Student: The target is an HTH LytTR-type domain-containing protein from Enterobacterales: MAESGFISLELSRSQAPVTISKTAILFAEADNDTPESTHLHCVGGITHTVNGVFNDIAELLPRFIKTHRRDNGQPAVAIHDWNVSYIEKGNDASAVVYFTESGSSITVRESYEDIIAKFHAL

The starting nanobody is: QVQLVESGGALVQPGGSLRLSCAASGRTSDISSLRWYRQAPGKEREWVAYISSSTGRTLYEDSVKGRFTISRDDARNTVYLQMNSLKPEDTAVYYCAAYVYDDDILFDYWGQGTQVTVSS

Predicted starting complex, target first:
Amino acid sequence: MAESGFISLELSRSQAPVTISKTAILFAEADNDTPESTHLHCVGGITHTVNGVFNDIAELLPRFIKTHRRDNGQPAVAIHDWNVSYIEKGNDASAVVYFTESGSSITVRESYEDIIAKFHAL
Amino acid sequence: QVQLVESGGALVQPGGSLRLSCAASGRTSDISSLRWYRQAPGKEREWVAYISSSTGRTLYEDSVKGRFTISRDDARNTVYLQMNSLKPEDTAVYYCAAYVYDDDILFDYWGQGTQVTVSS
């Protein structure tokens, strides 16, 4: 059975259903406070907060790497490779992942070499 | 919409202390979290501290743990950063930022920054 290009989830605040295209998701981010919630950072600067623990939500992405962002309390993130444009070495053993959406990037708390090895292993 | 205004930045000697304030106004009931960032000249902005609006949970970047304390005063809609044992490398513009819900969408708001200079 072919896997759907969409994910159906519940929004954490309203409990309303939401259906999100997998290709719209840049990365998933663990909620610092509420382990039962995950932030989905999507194209267009849209961030949905959905019900679901980070590890379960990350497994819904077809191709992803796990790491920690350097920002916002350094939570775990799962980066979906579909929208990744290029990766650069950052400061202090970090890397910057740039997305195909102009002006969109995430700095991760993991070396450039380790990050590119993870993406190559997908 | 939320407005954030930082204050309290100053020139201080190494080993000194300083308390920064971030006053929030507007739709403050929708704030999910507040954070402090800093940016030194020629360097990338870096996250410093985090506080949850719902639980009060705090998180700190490793280089400031034990020296900096984030706290809040809900009655005044104000978040503080108490900075102790200040070092020259703490010199930066310090920014307050907030994640704020509008319906189910999370938006990021930033203050103007306040300058902290640590030098003898």
């Amino acid at each position: 059975m072919a896997e759907s290009g969409f994910i159906s989830l519940e929004l954490s605040r309203s409990q309303a259903p939401v259906t999100i295209s997998k290709t719209a998701i840049l990365f998933a981010e663990a909620d610092n406070d509420t382990p039962e919630s995950t932030h989905l950072h999507c194209v267009g600067g849209i961030t949905h907060t959905v019900n679901g623990v980070f590890n379960d939500i990350a497994e819904l992405l077809p191709r992803f790497i796990k790491t920690h962002r350097r920002d916002n309390g350094q939570p775990a993130v799962a980066i979906h490779d579909w929208n990744v444009s290029y990766i650069e070495k950052g400061n202090d053993a970090s890397a910057v992942v740039y997305f195909t959406e102009s002006g969109s990037s995430i700095t991760v708390r993991e070396s450039y070499e380790d990050i590119i090895a993870k993406f190559h292993a997908l | 919409q939320v407005q954030l205004v930082e204050s309290g930045g100053a020139l201080v000697q190494p080993g000194g202390s300083l308390r920064l304030s971030c006053a929030a106004s507007g739709r403050t009931s929708d704030i999910s979290s507040l954070r402090w960032y800093r940016q030194a000249p020629g360097k990338e902005r870096e996250w410093v501290a985090y506080i949850s609006s719902s639980t009060g949970r705090t998180l700190y970047e490793d280089s400031v743990k034990g020296r900096f304390t984030i706290s809040r005063d809900d009655a005044r809609n104000t978040v503080y950063l108490q900075m102790n044992s200040l070092k020259p490398e703490d010199t930066a513009v310090y920014y307050c930022a907030a994640y704020v819900y509008d319906d189910d969408i999370l938006f990021d708001y930033w203050g103007q920054g306040t300058q902290v200079t640590v030098s003898s």

How does it sit?

Tutor: Every structure and effect described here is computed by a predictive model, not measured. With each chain numbered sequentially, the binder's CDR3 lies against target strand residues Leu11, Thr47 and Thr49 and loop residues Arg13 and Ser14. CDR2 meets the target's Asn32 and Asp33, while the framework faces its loop from Asp71 to Gln74.

Student: The first trial is Arg35Thr, in CDR1, where the arginine rests against target Asn72. What happens?

Tutor: The mutation is computed to be strongly unfavorable, and no reliable pose emerges. Threonine may be too short to reach that loop.

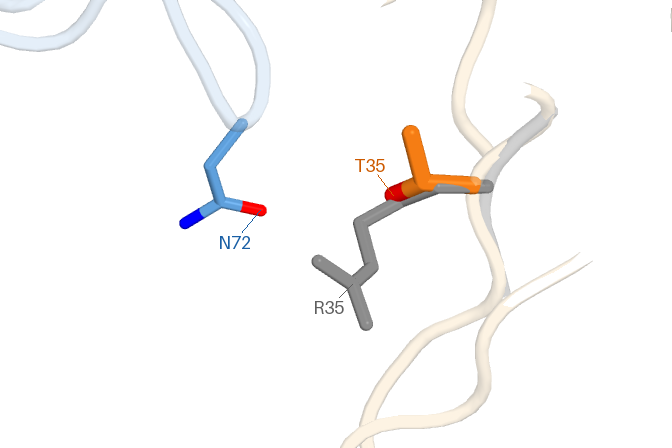
Arg35Thr laid onto the earlier pose near target Asn72, with the old side chain gray, the new one orange and target residues blue. These views use one predicted model apiece and draw its polar contacts as dashes; the text follows the consensus of the predictions, so the two can differ.

Student: What about Tyr50His? This CDR2 tyrosine touches target Asn32.

Tutor: That is computed to be very unfavorable. The binder's placement becomes uncertain, perhaps because the smaller ring fills the space poorly.

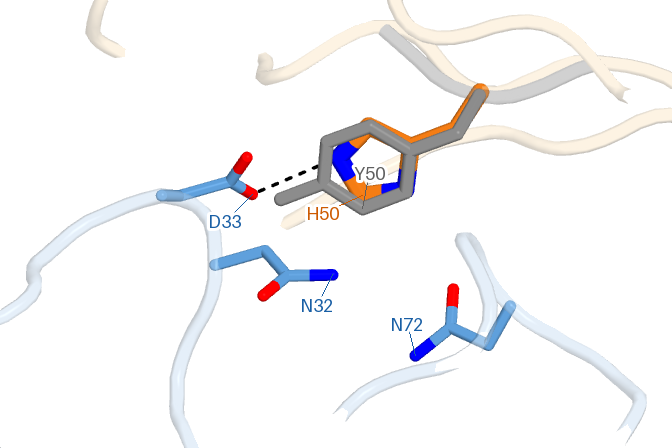
Tyr50His with target Asn32, Asp33 and Asn72.

Student: In CDR3, Leu106 lies against target Thr47, and their backbones share a hydrogen bond. How does Leu106Ile fare?

Tutor: It comes out strongly unfavorable, with no dependable pose. Isoleucine branches next to the backbone, which might disturb the pairing with the target strand.

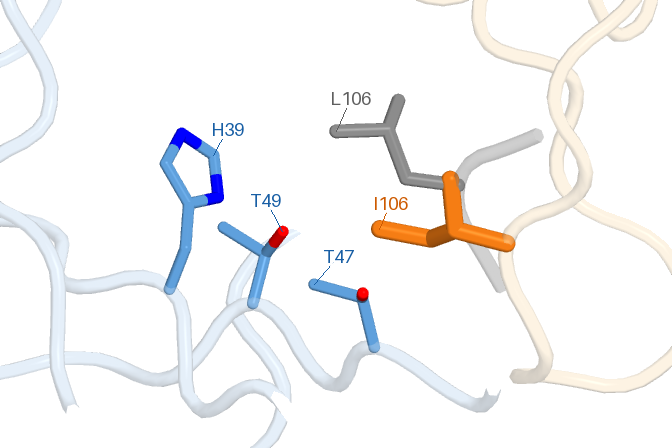
Leu106Ile with target His39, Thr47 and Thr49.

Student: Ser32 in CDR1 has no steady target contact. What does Ser32Lys do?

Tutor: It is computed to be favorable and enters the working design. The lysine forms salt bridges with target Asp31 and Asp33 and leans on His39. Its length and positive charge probably let it engage an acidic loop beyond serine's reach.

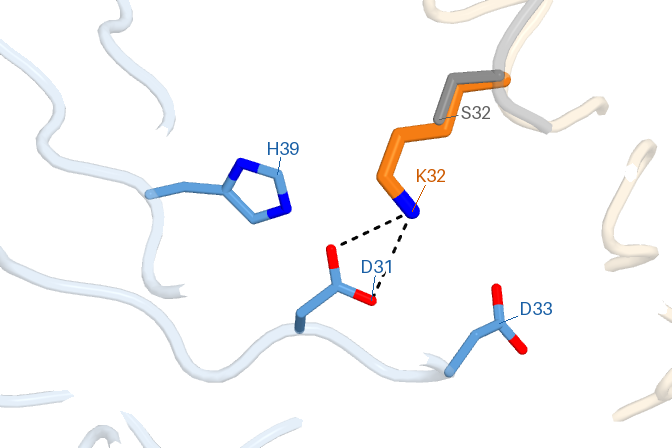
Ser32Lys with target Asp31, Asp33 and His39.

Student: And Asp104Trp? The CDR3 aspartate touches target Leu11 and hydrogen-bonds to both the backbone and side chain of Ser14.

Tutor: The computed effect is highly unfavorable, leaving no trustworthy pose. Tryptophan is bulky and lacks aspartate's acceptor oxygens, so it likely cannot keep those bonds.

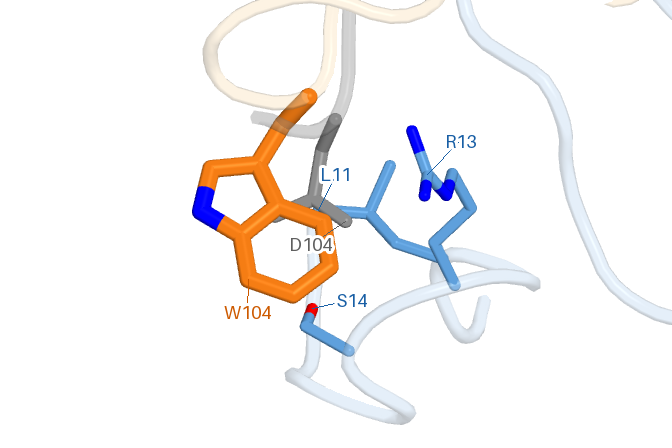
Asp104Trp laid onto the earlier pose, with target Leu11, Arg13 and Ser14.

Student: Leu59 in CDR2 sits against target Asn32 and Gly73. What follows from Leu59Phe?

Tutor: This one is computed to be unfavorable. Phenylalanine keeps only the Gly73 contact. Binder Arg35 and Tyr37 gain hydrogen bonds to target Asn72, but Tyr50 leaves target Asn32 and Tyr101 loses its bond to target Thr49. The ring may shift the fit.

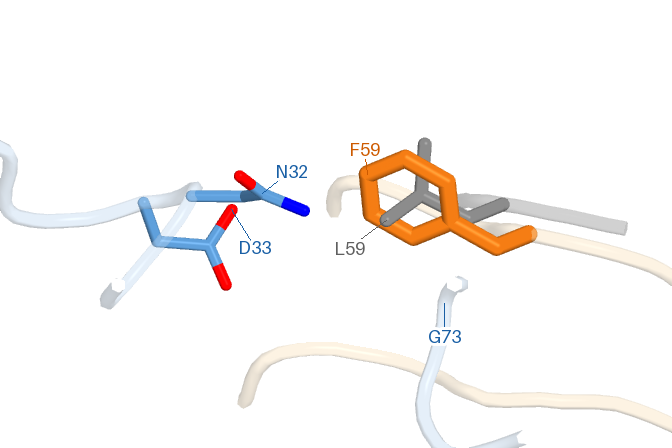
Leu59Phe with target Asn32, Asp33 and Gly73.

Student: How about Tyr101Glu? That CDR3 tyrosine lies against target Arg13 and Thr49, hydrogen-bonding to the latter.

Tutor: The prediction is strongly unfavorable, and the complex has no clear arrangement. Glutamate could in principle pair with arginine, but the site seems to need the broad ring more.

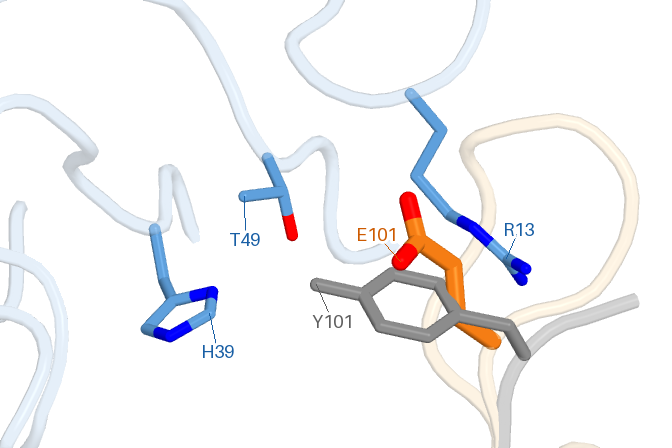
Tyr101Glu laid onto the earlier pose, with target Arg13, His39 and Thr49.

Student: In the working design, Ile105 of CDR3 contacts target Ile46. What does Ile105Leu change?

Tutor: It is computed to be about neutral, so isoleucine stays. Leucine touches target His48 instead, apparently an even trade along the strand.

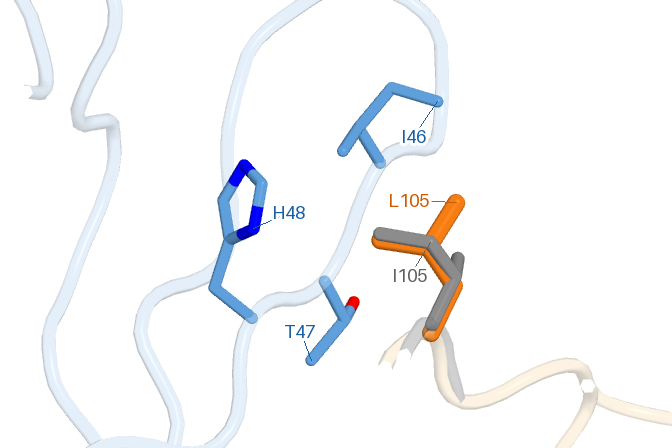
Ile105Leu with target Ile46, Thr47 and His48.

Student: What about Leu106Val, at the leucine paired with target Thr47?

Tutor: Valine is computed to be very unfavorable and gives no reliable pose. It shares isoleucine's early branch and is shorter, either of which could spoil the fit.

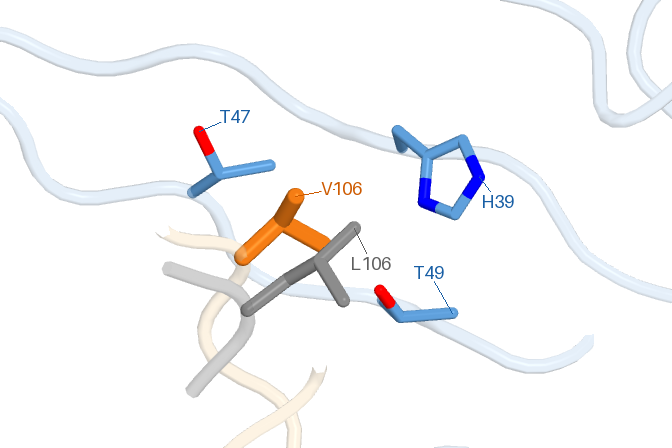
Leu106Val with target His39, Thr47 and Thr49.

Student: And Leu106Thr, at that same contact with target Thr47?

Tutor: Again the computed result is strongly unfavorable, with the placement unresolved. All three replacements branch at the beta carbon, which suggests that leucine's shape matters beyond its hydrophobicity.

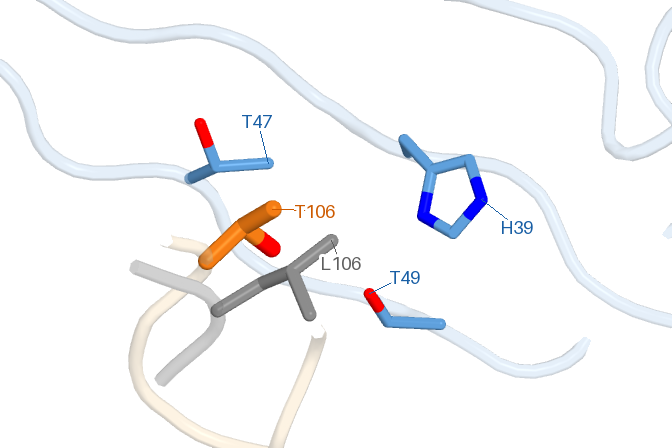
Leu106Thr with target His39, Thr47 and Thr49.

Student: Asp108 in CDR3 makes no consistent contact with the target. How does Asp108Thr do?

Tutor: It is computed to be highly unfavorable, without a dependable pose. The contacts do not explain this, though the aspartate might support the shape of CDR3.

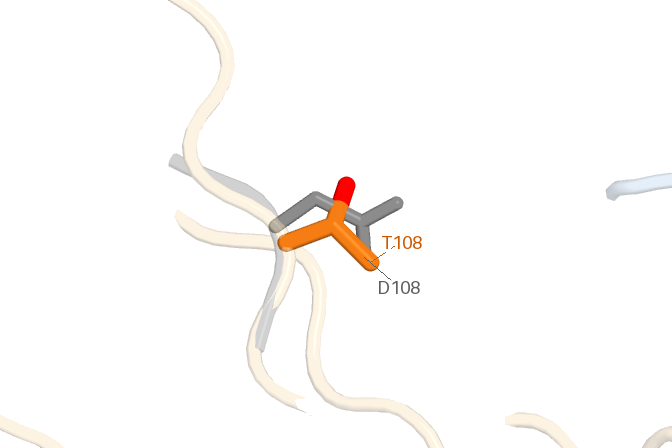
Asp108Thr laid onto the earlier pose, with no target residue near enough to draw.

Student: Ser52 in CDR2 hydrogen-bonds to target Asp33. What happens with Ser52Asn?

Tutor: The computed effect is roughly neutral, and serine remains. Asparagine keeps the bond and also rests against Asp33. Contacts with target Asn72 and Gly73 pass from binder Trp47 to Tyr50, which leaves target Asn32, so gains and losses may cancel.

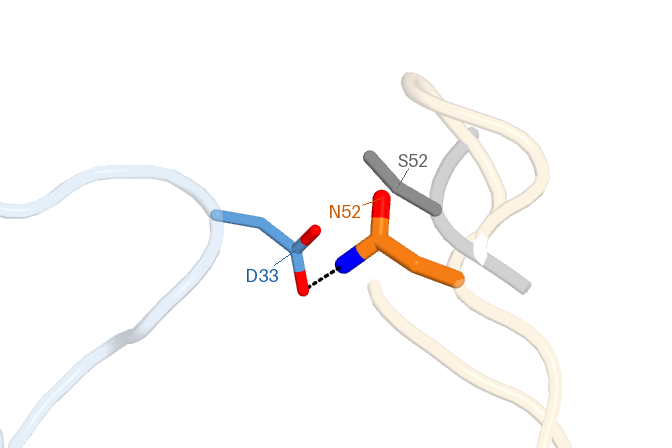
Ser52Asn with target Asp33.

Student: Asp103 in CDR3 only grazes target Arg13 in the working design. What of Asp103Gly?

Tutor: Glycine is computed to be favorable and is carried forward with Lys32. Its backbone hydrogen-bonds to target Arg13, as the aspartate's does in the starting design. Added flexibility may help the loop settle into that bond.

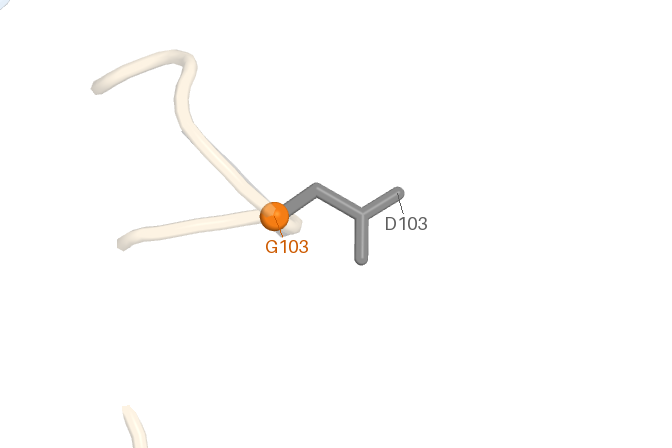
Asp103Gly, with no target residue near enough to draw.

Student: How does Asp104Asn fare, where the aspartate meets target Leu11 and bonds to Ser14?

Tutor: It is computed to be strongly unfavorable. Asparagine keeps those contacts, but binder Gly103 loses its bond to target Arg13, and Ile105 comes off target Ile46. Taken with the tryptophan result, this hints that the negative charge helps position CDR3.

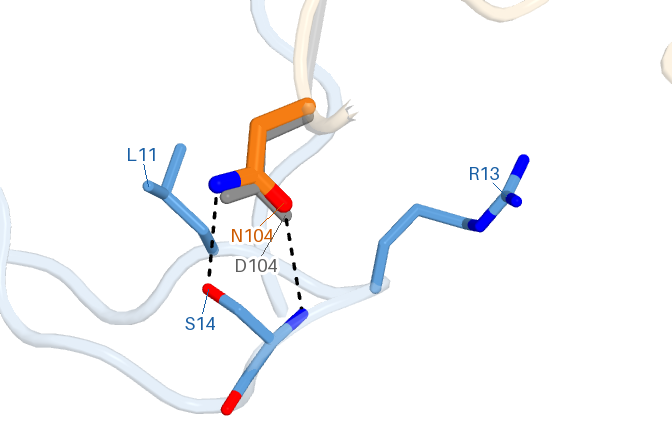
Asp104Asn with target Leu11, Arg13 and Ser14.

Student: What about Ser52Arg, replacing the serine bonded to target Asp33?

Tutor: The prediction is unfavorable. Arginine forms salt bridges with target Asp31 and Asp33, and binder Arg57 also pairs with Asp33. However, binder Lys32 loses its own bridge there, and Trp47 and Tyr50 lose some packing. The positive side chains may be crowding one acidic patch.

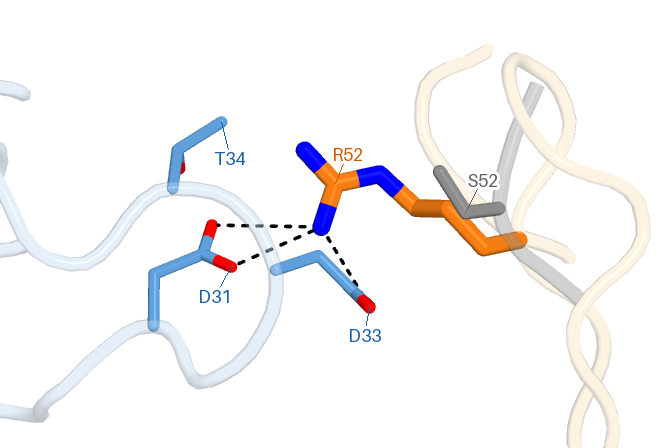
Ser52Arg with target Asp31, Asp33 and Thr34.

Student: And Leu59Thr, at the leucine against target Asn32 and Gly73?

Tutor: Threonine is computed to be unfavorable. It merely brushes Gly73, and although binder Glu61 and Arg57 gain salt bridges to target Arg70 and Asp33 respectively, Lys32 loses its bridge to Asp33. With both larger and smaller residues doing worse, leucine seems well sized for this spot.

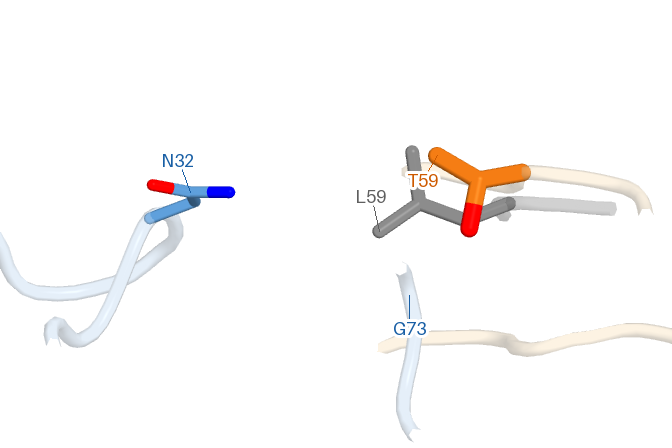
Leu59Thr with target Asn32 and Gly73.

Student: What does Ser52Tyr do to the site where serine bonds to target Asp33?

Tutor: Its computed effect is very unfavorable, and no credible pose remains. There is probably too little room for a rigid ring.

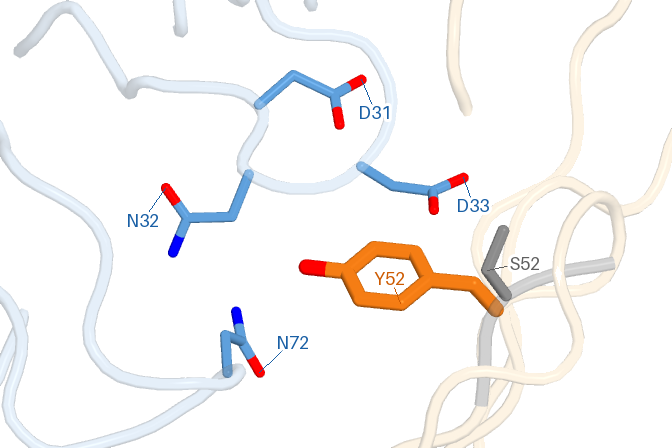
Ser52Tyr with target Asp31, Asn32, Asp33 and Asn72.

Student: And Ser52Gly, at the same partner of target Asp33?

Tutor: That mutation is computed to be favorable and joins the working design. Glycine hardly reaches Asp33, and binder Lys32 comes off target His39, so these contacts do not explain the gain. Extra room or backbone freedom would fit the series, with asparagine tolerated and larger residues penalized.

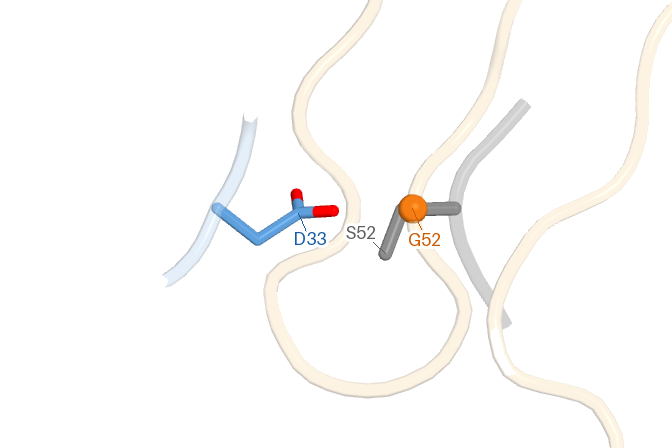
Ser52Gly with target Asp33.

Student: Which design ranks best overall?

Tutor: The one carrying Ser32Lys, Ser52Gly and Asp103Gly, which is computed to be far more favorable than the start and has a confidently predicted interface: QVQLVESGGALVQPGGSLRLSCAASGRTSDIKSLRWYRQAPGKEREWVAYIGSSTGRTLYEDSVKGRFTISRDDARNTVYLQMNSLKPEDTAVYYCAAYVYDGDILFDYWGQGTQVTVSS

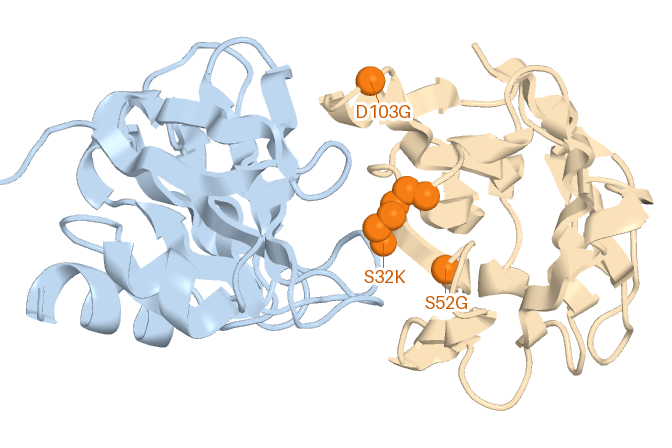
The final complex, with the target pale blue, the binder pale orange and side chains that differ from the start as orange spheres.

Student: So what does this target want from a binder?

Tutor: At the target's acidic Asp31 and Asp33, the predictions favor lysine at binder position 32 and tiny glycine at 52, with aromatic Tyr50 and medium-sized Leu59 against target Asn32. In CDR3, they favor the Tyr101 ring against target Arg13 and Thr49, flexible Gly103, charged Asp104 at target Ser14, and Leu106 along target Thr47. Binder Asp30 and Asp62 supply salt bridges, and Tyr37 and Trp47 cover the loop around target Asp71, though no trial tests them.

The predictions argue against bulk at 52, beta branching at 106 and even a close neutral substitute at 104. They also favor keeping Arg35 and Asp108, although neither has a steady target contact in the final complex.